Biochemist: One glutamate stands out on this target, midway along an acidic helix, with both antibody chains reaching for it. The target is a DUF5678 domain-containing protein, and the binder is an Fv.

Target: MEKEISEKELEELDKETELDEEWLSEHFDELAREHPGEHAAVIDRKPVAFGRDFSEAYNKAKRKFPDRAPLMTYIPKKGDELLLV

Starting Fv: VH: EVQLQESGPSLVKPSQTLSLTCSVTGDSITSNSWSWIRKFPGNKLEYMGYIYKNGFTYYHPSLKSRISITRDTSKNQHYLQLSSVTTEDTATYYCANRRGEYWGEGTLVTVSA VL: DIVLTQSPATLSVTPGDSVSLSCRASQSIGRNLHWYQQKSHESPRLLIKYVNLRESGIPSRFSGSGSGTDFTLSINSVETEDFGMYFCQQSEFLPKTFGGGTKLEIK

Here is the predicted structure of the unmutated complex.
């Protein structure tokens, strides 16, 4: 049975997600220099895990913070946009 | 009420830079985060990138080498530039707020020789 | 990227029918699934956020359900203004992605 989440709780979750996205956007060039081609997991404006693929980064983050939902992103390596076409 | 309107050329030649403006009324652009989205022929929608309240941006990885999203807070506008366009960039371009509550009307841009 | 697969691609119905539209995610996205409607020559319109929370002004005949990887948009008693495209969209992972859409058309 799905649990009903209040609109206020959803608004709070969205605000926290936006702060994580803002943090990520601000630090993206640094992440691209240090972790090109990796996936990052972000919790509370911090990179808590990195992995060669989604599962590695996600599982590392879940081991550290089992009750949290990390913001996940791929970090492009130089030239990725040309290969992804 | 918040309203968004895209403006710019409807026809762009291959290899040129596509430049679009999103004009926002009813709120300050620094009070929200904003997105550019495009809809290809065949109904595929794609987020191109975002500009956040802090002024930093996130770009779709496939576009990172040729996309720029900027804003001018004094004009209450944000902008999309996409360089080196090909016919595959033909799409209807929309601006929207981050939560998807407000969308512009969209503008069709055709890339053709 | 997270792929959202919508089915069916086209759904032909008569006004008054009740329908269900499917969205399946390639990875668990929790409850971070939203639904948009887009009619011909219009901009997308947010219908439902976070699986089952209707946006302000959306009729109660629209409802959503699901979690994790499998999600459904239900329309009870389709009205003539409901014909158009329906897209699901995930916000769990960057970049945010849309499904390929379901076209709801008159039979």
């Amino acid at each position: 049975m799905e649990k009903e989440i209040s609109e206020k709780e959803l608004e709070e979750l969205d605000k926290e997600t936006e702060l994580d996205e803002e943090w990520l956007s601000e630090h993206f060039d640094e992440l691209a220099r240090e972790h090109p081609g990796e996936h990052a997991a972000v919790i509370d404006r911090k990179p808590v895990a990195f992995g060669r693929d989604f599962s590695e980064a996600y599982n590392k983050a879940k081991r550290k913070f089992p009750d949290r939902a990390p913001l996940m992103t791929y970090i492009p390596k130089k030239g990725d946009e040309l290969l992804l076409v | 009420e918040v309203q968004l309107q895209e403006s710019g050329p409807s026809l762009v030649k291959p290899s040129q830079t596509l430049s679009l403006t999103c004009s926002v009324t009813g709120d300050s652009i620094t009070s929200n985060s904003w997105s550019w989205i495009r809809k290809f022929p065949g109904n595929k929608l794609e987020y191109m990138g975002y500009i956040y309240k802090n002024g930093f941006t996130y770009y779709h990885p496939s576009l990172k080498s040729r996309i720029s999203i900027t804003r001018d807070t004094s004009k209450n506008q944000h902008y999309l530039q996409l360089s080196s366009v090909t016919t595959e960039d033909t799409a209807t371009y929309y601006c929207a707020n981050r939560r998807g509550e407000y969308w512009g009307e969209g503008t069709l841009v055709t890339v053709s020789a | 990227d997270i792929v959202l697969t919508q089915s069916p691609a086209t759904l032909s119905v008569t006004p008054g029918d009740s329908v269900s539209l499917s969205c399946r995610a390639s990875q668990s996205i929790g409850r971070n699934l939203h639904w948009y409607q887009q009619k011909s020559h219009e901009s997308p319109r947010l219908l439902i956020k976070y699986v089952n929370l209707r946006e302000s002004g959306i009729p109660s005949r629209f409802s959503g359900s699901g979690s994790g990887t499998d999600f459904t948009l239900s329309i009870n008693s389709v009205e003539t203004e409901d014909f158009g495209m329906y897209f699901c969209q995930q916000s769990e992972f960057l970049p945010k992605t849309f499904g390929g859409g379901t076209k709801l058309e008159i039979k």

How do they meet?

Structural biologist: That glutamate is Glu21, contacted by heavy-chain (HC) Tyr52 and Arg98 and light-chain (LC) Leu94 and Lys96. Nearby, CDR-L3 lies against the target's Phe54 and Met72. Numbering is sequential along each chain, and residues without HC or LC belong to the target. All structures and binding effects here are model predictions, not experimental findings.

Biochemist: What does the substitution LC N52Y do?

Structural biologist: Predicted binding is unchanged. This CDR-L2 asparagine has no steady contact, and tyrosine only grazes Ile5. LC Arg31 picks up Glu2 and the Lys3 backbone, without evident benefit. The starting Fv remains the parent, the best design so far, on which each candidate is built.

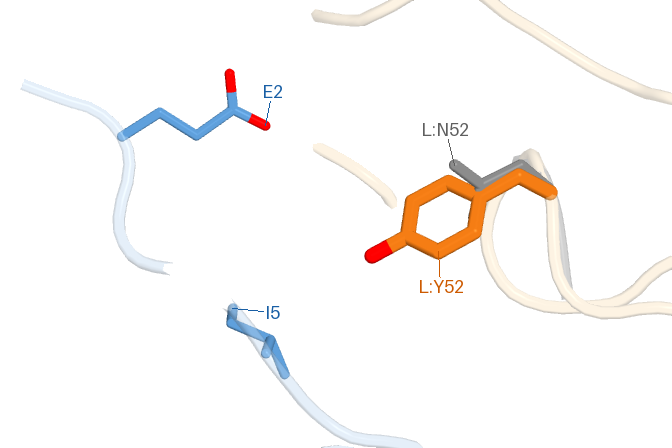
LC N52Y near target Glu2 and Ile5, with the old side chain gray, the new one orange and target residues blue. Dashes in these pictures mark polar contacts in a single prediction; the description keeps to bonds found in a majority of the models.

Biochemist: And HC R98H, in CDR-H3?

Structural biologist: It leaves predicted binding about level. Arginine forms salt bridges with Asp14 and Glu21 and rests on Glu18; histidine just hydrogen-bonds to Glu21. The pose shifts, and HC Arg99 gains Glu11 and Glu18, perhaps compensating. The parent stays.

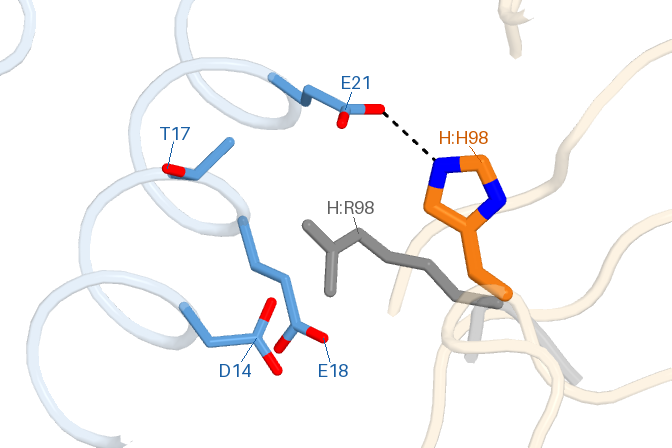
HC R98H with target Asp14, Thr17, Glu18 and Glu21.

Biochemist: What about HC Y52L with HC N54S?

Structural biologist: Predicted binding is greatly reduced. In the parent's CDR-H2, the tyrosine lies across Glu21, Glu22 and Ser25 and hydrogen-bonds to Glu21, while the asparagine touches Glu22. The candidate has no reliable pose. Losing the broad ring may be responsible, but the two substitutions can't be separated.

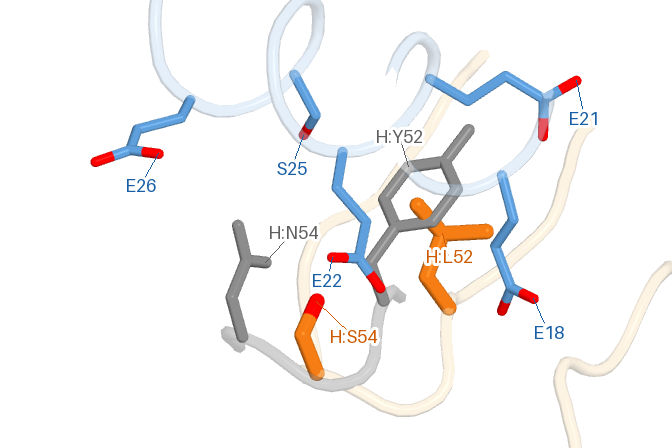
HC Y52L and N54S with target Glu18, Glu21, Glu22, Ser25 and Glu26.

Biochemist: How does HC S33G with HC Y58L fare?

Structural biologist: That pair reduces predicted binding. Glycine cannot make the CDR-H1 serine's hydrogen bond to Glu18. HC residue 58 leaves Phe28 and, as leucine, meets Leu10 in a different pose, so either substitution may have unsettled the original arrangement.

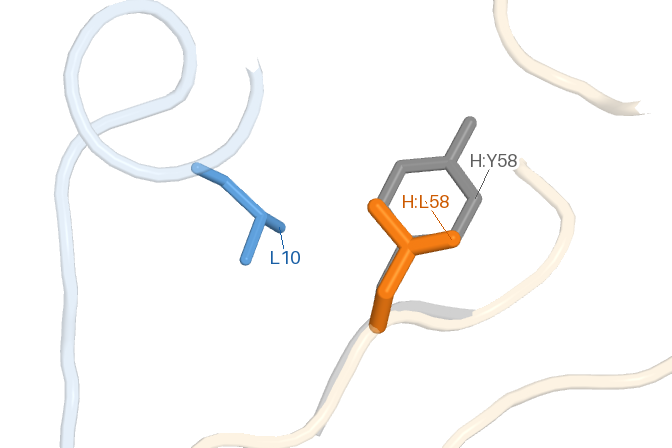
HC Y58L near target Leu10, with the old binder superimposed on the new pose.

Biochemist: Suppose we take HC R98L and HC R99V together.

Structural biologist: Predicted binding is reduced. Both arginines pair with Asp14 in the parent. Leucine merely brushes Glu21, valine holds no steady contact, and the shifted pose also breaks the salt bridge from HC Lys53 to Glu18. Hydrocarbon side chains are presumably poor partners for these carboxylates.

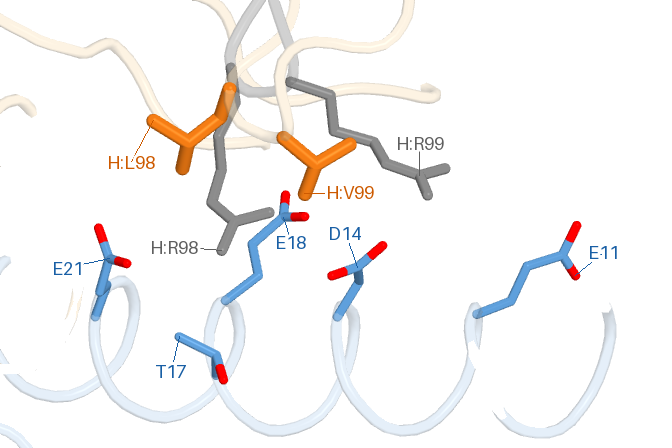
HC R98L and R99V with target Glu11, Asp14, Thr17, Glu18 and Glu21.

Biochemist: What comes of HC Y52D plus LC K96Q?

Structural biologist: A large reduction in predicted binding. Aspartate touches only Glu22, giving up the ring's hold on Glu21 and Ser25, and glutamine in CDR-L3 cannot keep lysine's salt bridge to Glu21. Adding an acid and removing a base probably both clash with this acidic helix, though their shares are unknown.

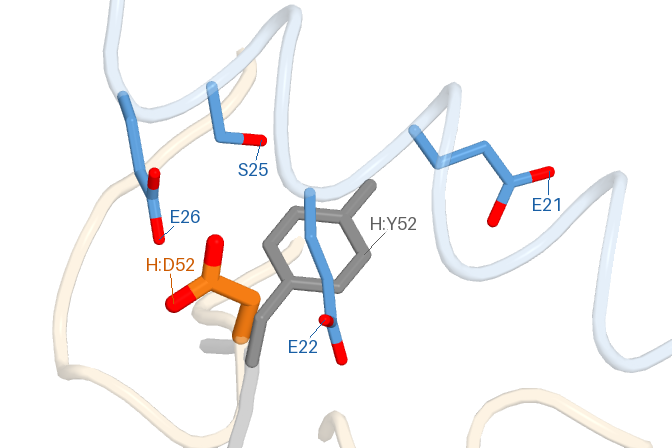
HC Y52D with target Glu21, Glu22, Ser25 and Glu26.

Biochemist: And HC R98M alone?

Structural biologist: Predicted binding is reduced. Methionine has length but no charge, and both salt bridges give way to a glancing contact with Glu21. HC Ser33 and HC Lys53 also release Glu18. HC Arg99 trades its Asp14 bridge for Glu11. Since histidine is tolerated, the position seems to need polarity more than arginine specifically.

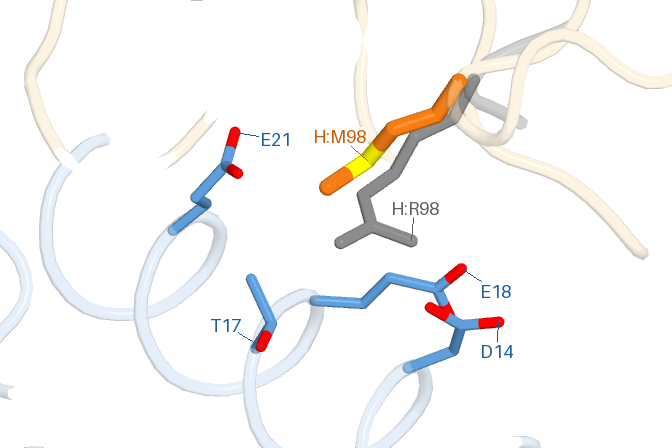
HC R98M with target Asp14, Thr17, Glu18 and Glu21.

Biochemist: Where does HC F56G with LC E92M take us?

Structural biologist: Predicted binding is improved, and this becomes the parent. The CDR-L3 glutamate only skims Ala69 through Met72, whereas methionine packs against Tyr58 and hydrogen-bonds to Met72, backbone to backbone. A nonpolar chain plausibly suits that patch better. In CDR-H2, glycine gives up phenylalanine's packing on Ser25 and Glu26, while HC Asn54 gains a hydrogen bond to Glu26. Either substitution could contribute.

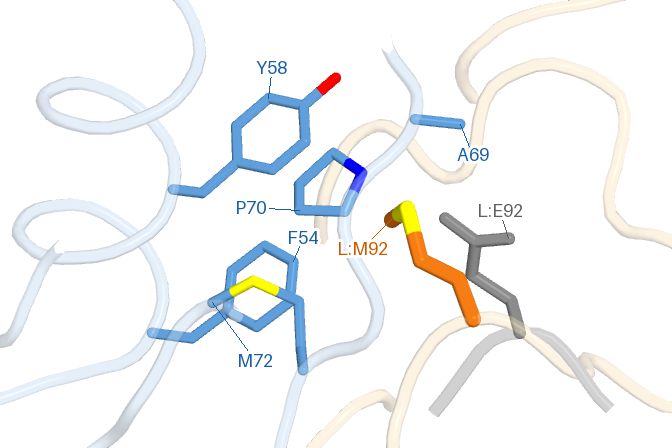
LC E92M with target Phe54, Tyr58, Ala69, Pro70 and Met72.

Biochemist: What about HC Y58Q with HC R99F?

Structural biologist: Predicted binding is essentially unchanged, so neither is kept. The tyrosine only grazes Phe28 and Thr73 in this parent, and glutamine grazes Leu24. Phenylalanine forfeits arginine's salt bridges to Glu11 and Asp14. LC Lys96 bridging to Glu21 here may offset that loss.

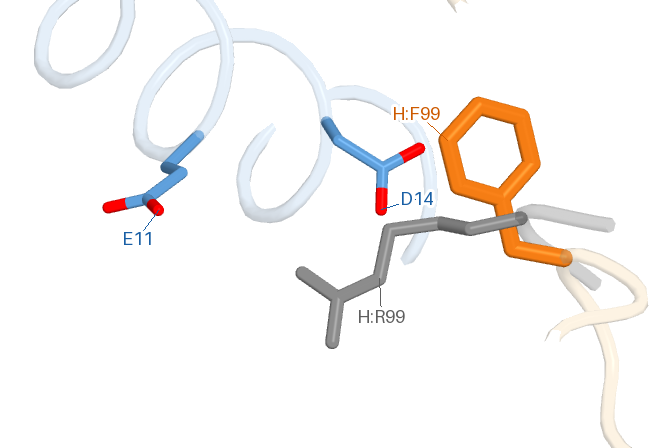
HC R99F with target Glu11 and Asp14.

Biochemist: Does HC Y52F make a difference?

Structural biologist: Not appreciably to predicted binding, and the parent stands. The hydrogen bond to Glu21 goes, but phenylalanine still covers Glu21, Glu22 and Ser25. With the leucine and aspartate candidates, this suggests that the ring matters more than its hydroxyl.

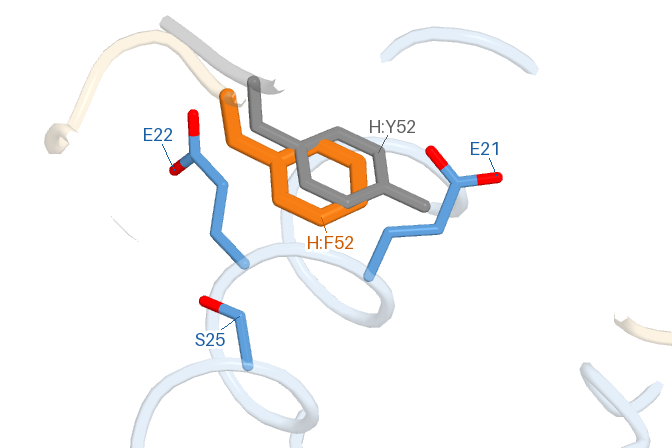
HC Y52F with target Glu21, Glu22 and Ser25.

Biochemist: And HC R98F combined with LC L94F?

Structural biologist: Predicted binding is sharply reduced. The pose moves, and neither phenylalanine finds a steady partner. Gone are the arginine's salt bridges, the leucine's packing on Glu21 and Leu71, and its backbone hydrogen bond with Met72. The rings may be too bulky, but neither is tested alone.

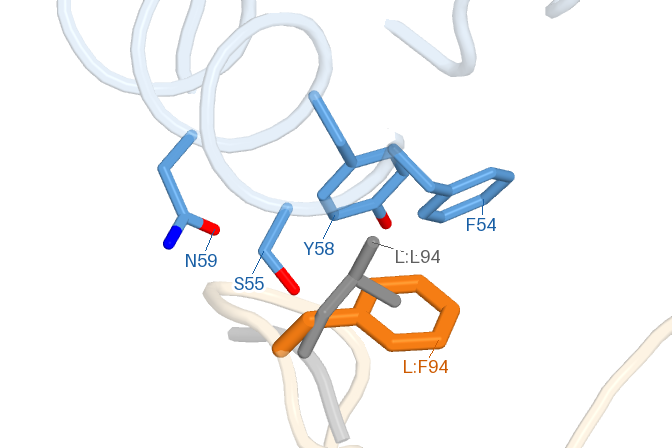
LC L94F near target Phe54, Ser55, Tyr58 and Asn59, with the old binder superimposed on the new pose.

Biochemist: How about HC S33Y?

Structural biologist: It reduces predicted binding. Serine's hydrogen bond to Glu18 is replaced by packing on Glu18 and Glu22 and a hydrogen bond to Glu22. Both CDR-H3 arginines now bridge to Glu18, while HC Lys53 lets go. The contacts look richer, so they don't readily explain the decline.

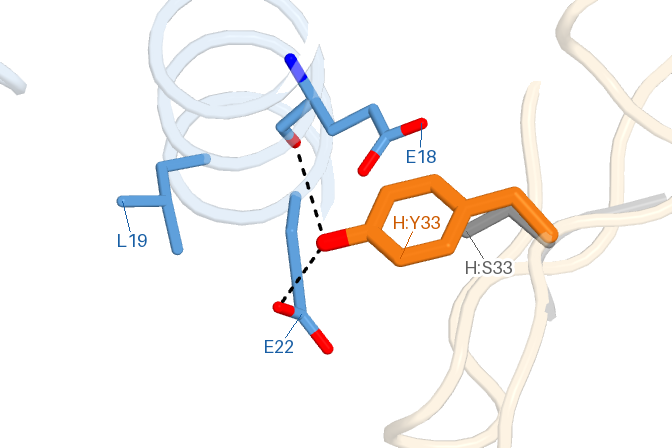
HC S33Y with target Glu18, Leu19 and Glu22.

Biochemist: What does LC F93M do?

Structural biologist: Predicted binding is improved, giving a new parent. Methionine keeps phenylalanine's contacts with Phe54 and Met72 and extends to Thr73 and Tyr74, while neighbouring LC Met92 settles against Met72. A flexible nonpolar chain probably follows this strand better than a rigid ring. The gain comes despite HC Arg99 losing Glu11.

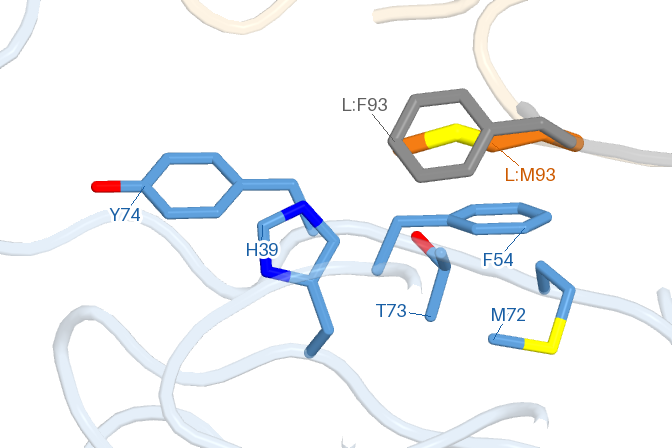
LC F93M with target His39, Phe54, Met72, Thr73 and Tyr74.

Biochemist: What if HC Y52F and LC N52Y are combined on this parent?

Structural biologist: Predicted binding is unchanged, as with each separately, and neither carries forward. The HC ring again keeps its packing without the Glu21 hydrogen bond. The LC position goes from brushing Glu4 to hydrogen-bonding with the Ile5 backbone, a peripheral contact that seems to add little.

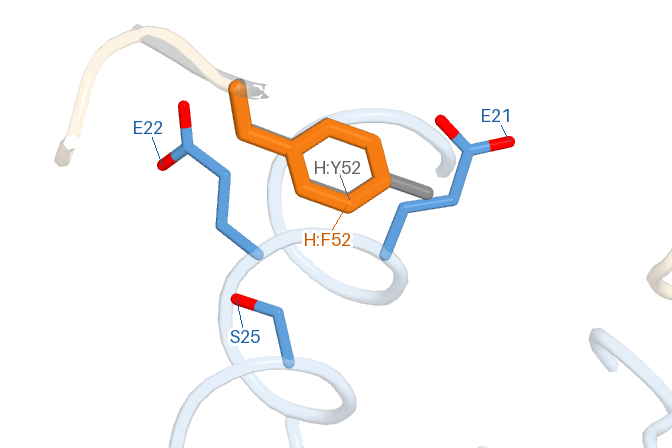
HC Y52F with target Glu21, Glu22 and Ser25.

Biochemist: And HC N54M with HC R98K?

Structural biologist: Together they reduce predicted binding. Methionine stays on Glu22 and adds a backbone hydrogen bond there, but loses asparagine's bond to Glu26. Lysine retains the Glu21 salt bridge without reaching Asp14 or Glu18, whereas arginine's broad guanidinium spans two acids. Because histidine also loses those contacts at no evident cost, I wouldn't blame lysine alone.

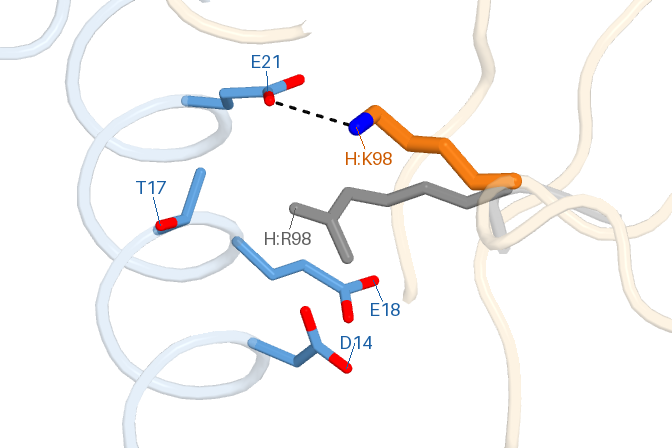
HC R98K with target Asp14, Thr17, Glu18 and Glu21.

Biochemist: How does LC S28T with LC P95L turn out?

Structural biologist: Predicted binding is improved, and both are kept. The CDR-L1 serine only skirts Phe54 and Tyr58; threonine, with its extra methyl, packs against Tyr58. LC Gln27 gains a hydrogen bond to Ser55, and LC Leu94 reaches Thr73. Neither proline nor leucine at LC 95 has a steady contact, so any effect there is presumably through loop shape. The credit can't be divided.

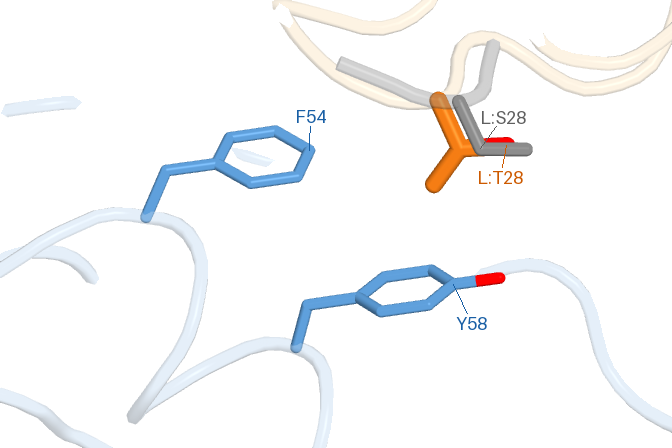
LC S28T with target Phe54 and Tyr58.

Biochemist: Which design comes out best overall?

Structural biologist: That one, carrying HC F56G and LC S28T, E92M, F93M and P95L. Its predicted binding is greatly improved over the start, and its interface is modelled with confidence.

Final Fv: VH: EVQLQESGPSLVKPSQTLSLTCSVTGDSITSNSWSWIRKFPGNKLEYMGYIYKNGGTYYHPSLKSRISITRDTSKNQHYLQLSSVTTEDTATYYCANRRGEYWGEGTLVTVSA VL: DIVLTQSPATLSVTPGDSVSLSCRASQTIGRNLHWYQQKSHESPRLLIKYVNLRESGIPSRFSGSGSGTDFTLSINSVETEDFGMYFCQQSMMLLKTFGGGTKLEIK

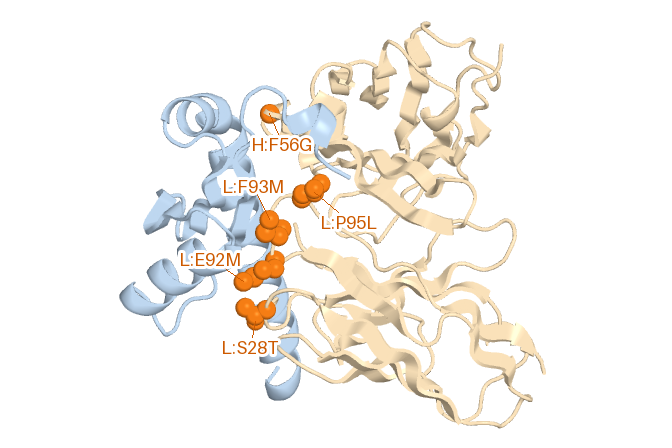
The final complex, with the target pale blue, the binder pale orange and side chains that differ from the start as orange spheres.

Biochemist: So what does this target want from a binder?

Structural biologist: The predictions favor different chemistry on two surfaces. Along the acidic helix, Asp14, Glu18 and Glu21 take polar or positive partners: arginine at HC 98, with histidine tolerated, supported by HC Ser33, HC Lys53 and LC Lys96. HC 52 suits an aromatic ring, tyrosine or phenylalanine.

Around Phe54, Tyr58 and the Met72 strand, they favor flexible nonpolar packing from methionines at LC 92 and 93, alongside LC Thr28 and LC Leu94, with CDR-L3 hydrogen-bonding to the Met72 backbone. They disfavor hydrophobic residues at HC 98 and tyrosine at HC 33. On the evidence of paired substitutions only, they also argue against removing the ring at HC 52 or adding one at LC 94.